# Substitutions in a nanobody against a Tex-like protein domain

The target was a Tex-like protein domain-containing protein.

Target sequence: MDIIKILQEELGIRRGQVETTIKLIDEGNTIPFIARYRKEMTGSLDDETLRNFHERLLYLRNLEERKEAIKKNIEEQGKLTKELAKQIEEAKTLVAVEDLYRPYKQKNVPEL

Starting nanobody, numbered sequentially along the chain: QVQLQESGGGLVQAGGSLRLSCTTSGFTSELLILSWFRQAPGEEREFVGRIFRSGGLTRYADSVKGRFTISRDNAKNTFYLQMNSLKTEDTAVYYCAAVTRTYADRYWGQGTQVTVSS

Nothing was measured in the lab, so every structure and outcome here is a computed prediction.

## Trial 1: Ala104Tyr

When Ala104Tyr was introduced in CDR3, the predicted complex was far weaker than that of the parent, the best design so far. Ala104 had rested against target Lys92, with a hydrogen bond joining their backbones. Such a close approach probably left no room for an aromatic ring.

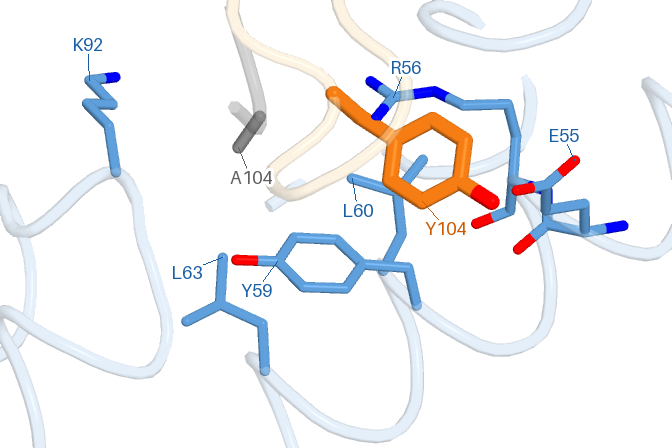
Ala104Tyr overlaid on the parent's pose near target Arg56, Tyr59, Leu60 and Lys92, with the old side chain gray, the new one orange and target residues blue. Dashes in these pictures mark polar contacts in a single prediction; only those that persist from model to model count as bonds in the text.

## Trial 2: Gly56Lys

Gly56Lys in CDR2 was predicted to be a strongly affinity-reducing change. Gly56 had no consistent target contact, and the variant could not be placed reliably, so the contacts did not explain the loss. The loop may have needed glycine's small size or backbone freedom.

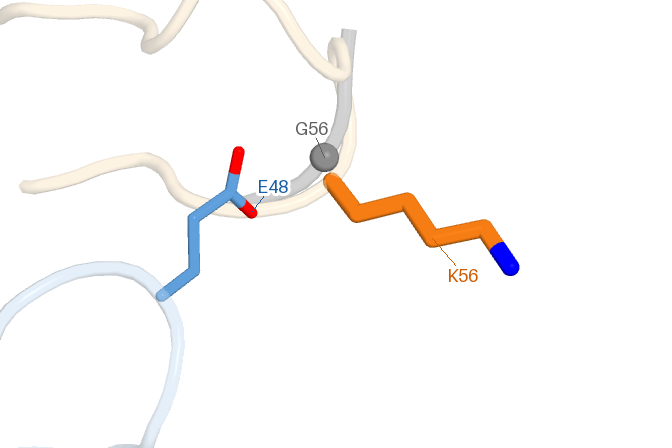
Gly56Lys overlaid on the parent's pose near target Glu48.

## Trial 3: Ile33Lys

Once Ile33Lys was introduced in CDR1, the modelled interaction weakened sharply. Ile33 had leaned on target Glu10, which might seem a natural partner for lysine, yet no dependable binding mode emerged. The site probably favored compact nonpolar packing over a long, charged side chain that is costly to bury.

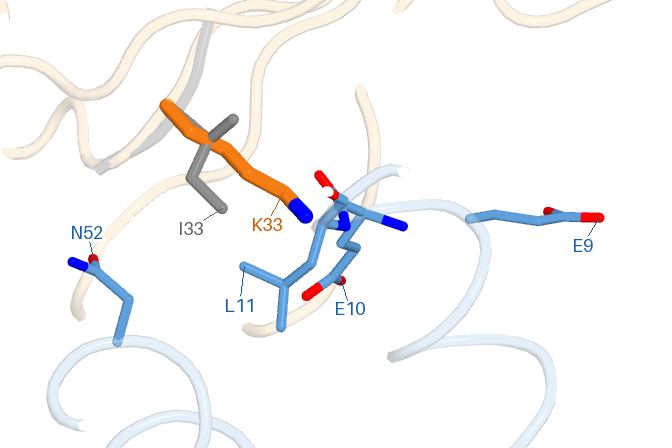
Ile33Lys overlaid on the parent's pose near target Glu9, Glu10, Leu11 and Asn52.

## Trial 4: Phe52Trp

The Phe52Trp variant lost much of its predicted affinity. In CDR2, Phe52 had nestled among target Leu11, Glu48, Thr49 and Asn52. With tryptophan the binder's placement became uncertain, perhaps because the larger ring did not fit between these helical residues.

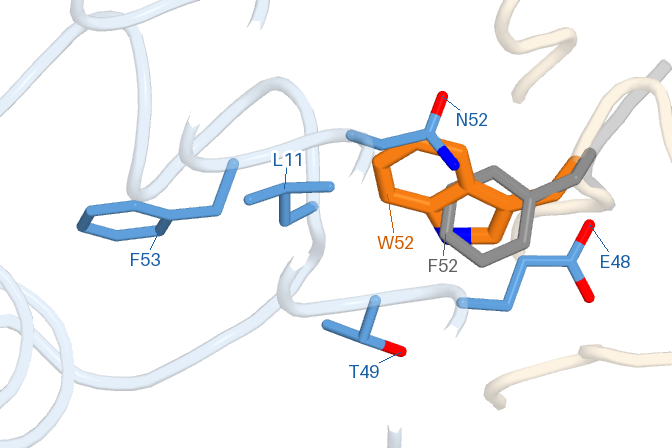
Phe52Trp overlaid on the parent's pose near target Leu11, Glu48, Thr49, Asn52 and Phe53.

## Trial 5: Phe52Met

With Phe52Met, the binder was expected to bind less tightly, though the loss was smaller than with tryptophan. Again, no clear arrangement replaced the phenylalanine contacts. Since both a flexible chain and a bigger ring fell short, the site seemed to select for shape as well as hydrophobicity.

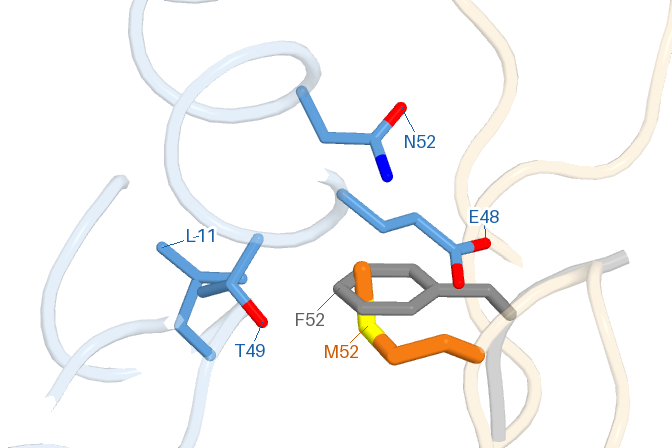
Phe52Met beside target Leu11, Glu48, Thr49 and Asn52.

## Trial 6: Tyr103Arg

When Tyr103Arg was introduced in CDR3, the predicted complex was much tighter, and this variant replaced the starting design as the parent. Arginine kept the backbone hydrogen bond to target Arg56 and the packing against target Lys92, while also reaching target Thr93. It formed no salt bridge, so its reach along this target loop was a plausible source of the gain.

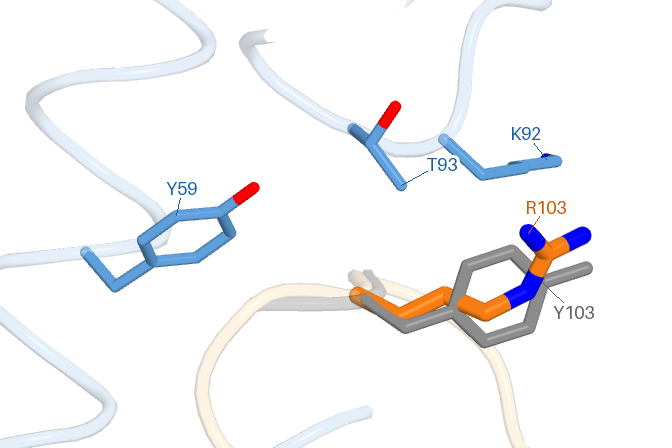
Tyr103Arg beside target Tyr59, Lys92 and Thr93.

## Trial 7: Arg103Asp

Arg103Asp was computed to be a severely affinity-reducing change. The parent's contacts with target Arg56, Lys92 and Thr93 gave way to an uncertain binding mode. Aspartate was probably too short to reproduce the packing, however attractive an acid might look near two basic residues.

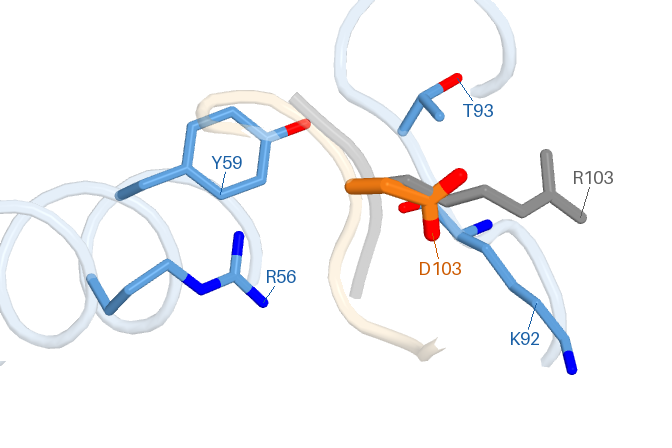
Arg103Asp beside target Arg56, Tyr59, Lys92 and Thr93.

## Trial 8: Ser35Glu

Once Ser35Glu was introduced in CDR1, the predicted interaction persisted at about the same strength, and the substitution was not kept. Ser35 had only grazed target Glu10, whereas glutamate sat near the like charge of target Glu9.

Binder Arg50 shifted its hydrogen bonding from the backbone of target Leu11 to those of Glu9 and Glu10. Binder Phe47 and Phe52 lost contact with target Gly12 and Glu48, respectively. These gains and losses may have cancelled out.

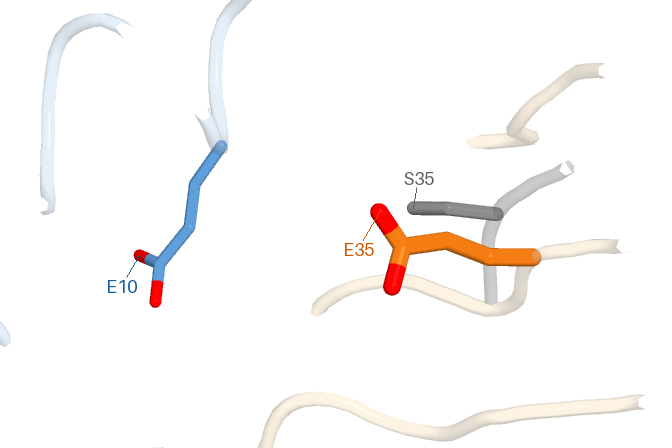
Ser35Glu beside target Glu10.

## Trial 9: Arg106Phe

The Arg106Phe variant gained predicted affinity and became the parent. This CDR3 position gave up a salt bridge with target Glu9 and instead lay against both Glu9 and Glu10, while binder Asp105 picked up a salt bridge with target Lys92. Glutamate has nonpolar carbons beneath its charged tip, and covering them may have been worth more than the original ion pair.

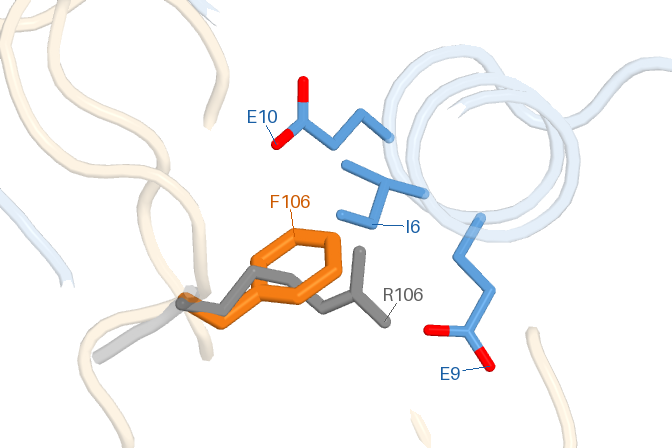
Arg106Phe beside target Ile6, Glu9 and Glu10.

## Trial 10: Val99Tyr

With Val99Tyr in CDR3, the binder was expected to bind far less tightly. Valine had fitted against target Glu10 and Arg56, while the tyrosine variant found no convincing position on the target. Crowding by the much larger side chain was a likely cause.

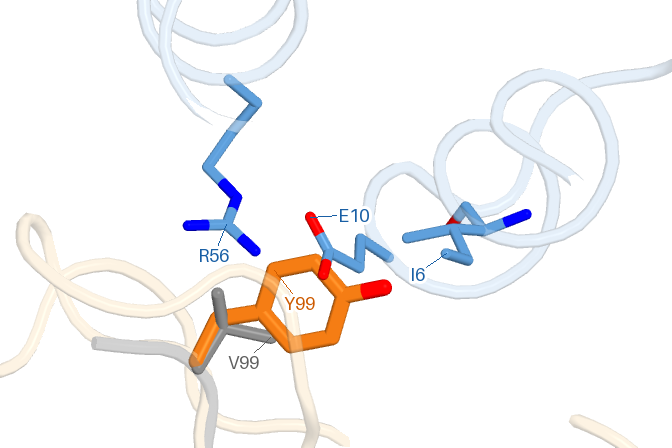
Val99Tyr overlaid on the parent's pose near target Ile6, Glu10 and Arg56.

## Trial 11: Arg59Gln

When Arg59Gln was introduced in CDR2, the modelled complex was weaker. Arginine had hydrogen-bonded to the backbone of target Gly12 and lain along Gly12 and Ile13, despite the nearby positive charge of target Arg14. Glutamine made only a hydrogen bond to the backbone of target Leu11.

Binder Arg50 changed backbone partners, Phe47 and Phe52 lost some packing, and Thr102 gained contact with target Tyr59. Arginine's fit along the target loop apparently outweighed any charge repulsion.

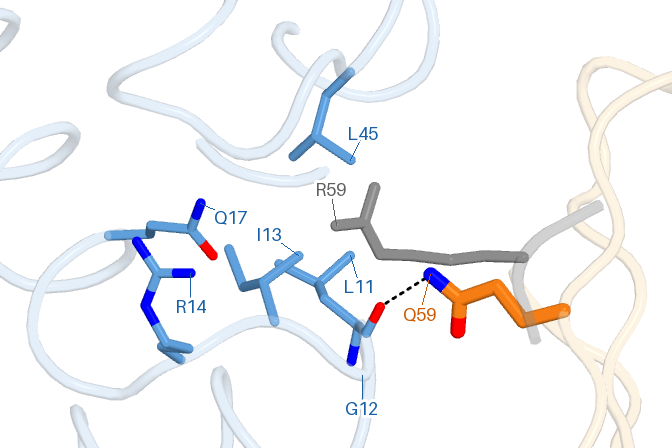
Arg59Gln beside target Leu11, Gly12, Ile13 and Arg14.

## Trial 12: Arg103Ser

Arg103Ser was predicted to reduce affinity greatly. Serine preserved the backbone hydrogen bond to target Arg56 but no longer touched target Lys92 or Thr93. With no contacts changing elsewhere, this pointed to side-chain packing as a major contribution of position 103.

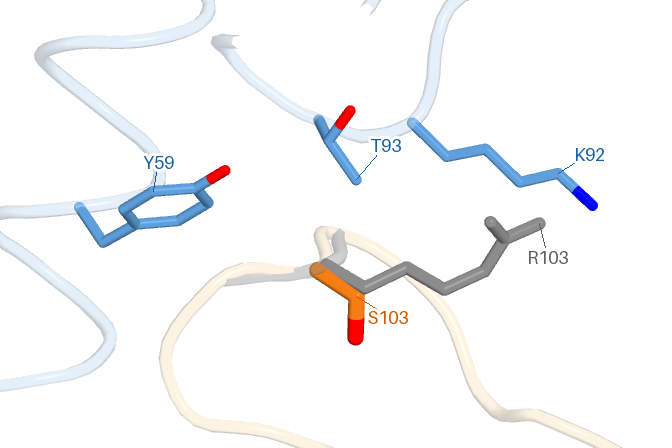
Arg103Ser beside target Tyr59, Lys92 and Thr93.

## Trial 13: Thr102Gln

Once Thr102Gln was introduced in CDR3, the computed strength of the interaction was essentially unaltered, so the parent kept threonine. Glutamine retained the backbone hydrogen bond to target Tyr59 and added packing against it, while binder Asp105 lost its salt bridge to target Lys92. Either the changes offset each other or neither mattered much.

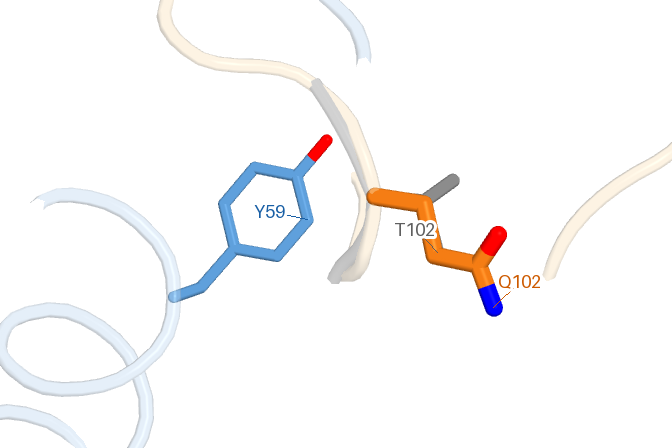
Thr102Gln beside target Tyr59.

## Trial 14: Arg103Tyr

The Arg103Tyr variant lost predicted affinity. Restoring the starting residue preserved the contacts with target Arg56 and Lys92 but dropped target Thr93. New packing between binder Thr102 and target Tyr59 did not make up the difference, so the preference for arginine held with Phe106 present.

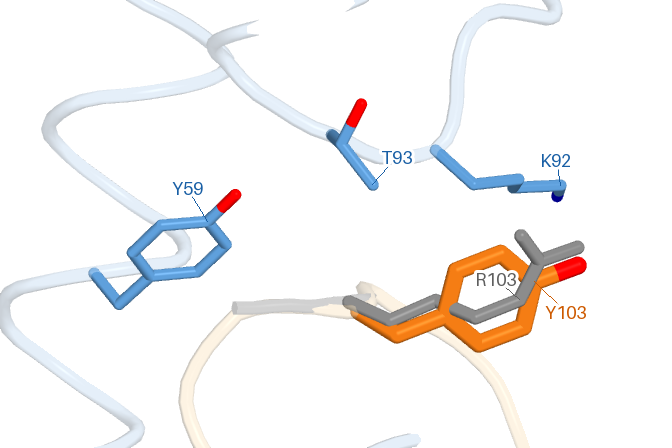
Arg103Tyr beside target Tyr59, Lys92 and Thr93.

## Trial 15: Arg103Asp

With Arg103Asp, now in the parent carrying Phe106, the binder was expected to bind much less tightly. As before, no reliable complex was modelled. The result again fitted a need for a long side chain to reach target Lys92 and Thr93.

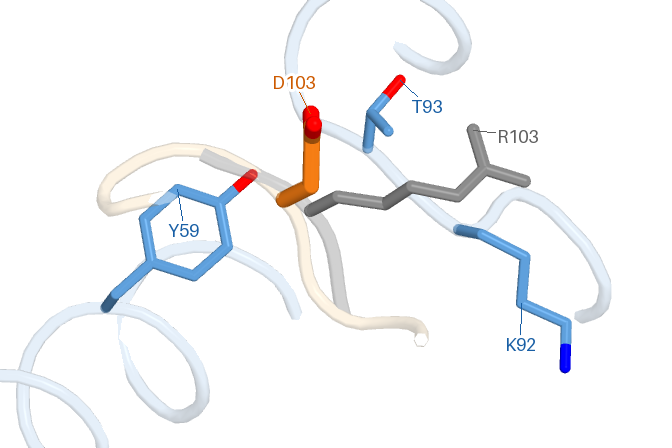
Arg103Asp beside target Tyr59, Lys92 and Thr93.

## Trial 16: Leu57Ser

When Leu57Ser was introduced in CDR2, the predicted complex was far tighter, and the substitution was kept. Leucine had simply rested against target Asp46. Serine hydrogen-bonded to target Asp46 and Thr49, and engaged target Glu48 through packing and a backbone hydrogen bond.

Target Glu48 also gained a hydrogen bond from the backbone of binder Gly56 and lost one from binder Ser54. Binder Arg50 settled against target Leu11, while binder Asp105 lost its salt bridge. A small hydroxyl side chain probably suited this acidic patch and let the loop sit closer.

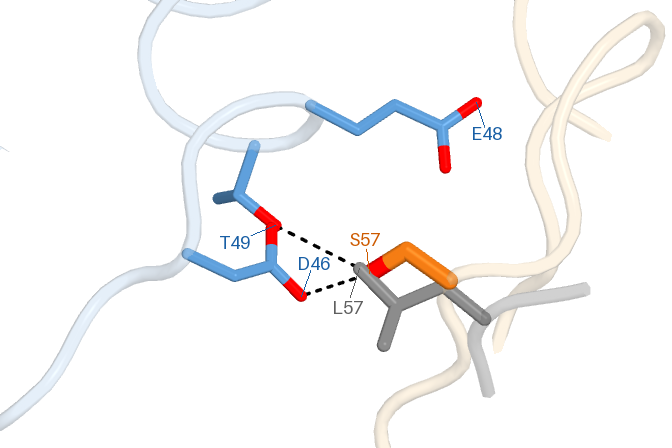
Leu57Ser beside target Asp46, Glu48 and Thr49.

## Leu57Ser+Tyr103Arg+Arg106Phe

The best design in the series carried these three substitutions. It ranked far above the start, and its interface was predicted with confidence.

Final sequence: QVQLQESGGGLVQAGGSLRLSCTTSGFTSELLILSWFRQAPGEEREFVGRIFRSGGSTRYADSVKGRFTISRDNAKNTFYLQMNSLKTEDTAVYYCAAVTRTRADFYWGQGTQVTVSS

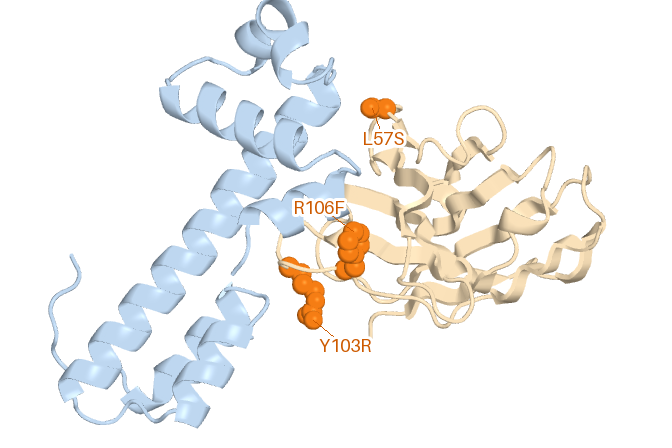
The whole final complex, with the target pale blue, the binder pale orange and the Leu57Ser+Tyr103Arg+Arg106Phe side chains as orange spheres.

## What this target wants from a binder

In CDR2, the predictions favored a small hydrogen-bonding residue, serine, at position 57, facing target Asp46, Glu48 and Thr49, with glycine kept at 56. They preferred phenylalanine at 52, against target Leu11 and the neighboring helix, and arginine at 59, along target Gly12 and Ile13. Binder Arg50 linked target Leu11 and Thr49 but was never varied.

In CDR3, binder residues 100 to 104 made backbone hydrogen bonds to target Arg56, Tyr59 and Lys92. On that foundation, the predictions favored a long arginine at 103, reaching target Lys92 and Thr93, and phenylalanine at 106, covering target Glu9 and Glu10. Binder positions 35 and 102 each tolerated the one alternative tried.

The predictions disfavored bulky rings at binder positions 99 and 104, lysine at 33 or 56, tryptophan or methionine at 52, and short side chains at 103. Placing an opposite charge near a charged target residue was a poor guide, and side-chain fit and hydrogen bonding appeared to matter more.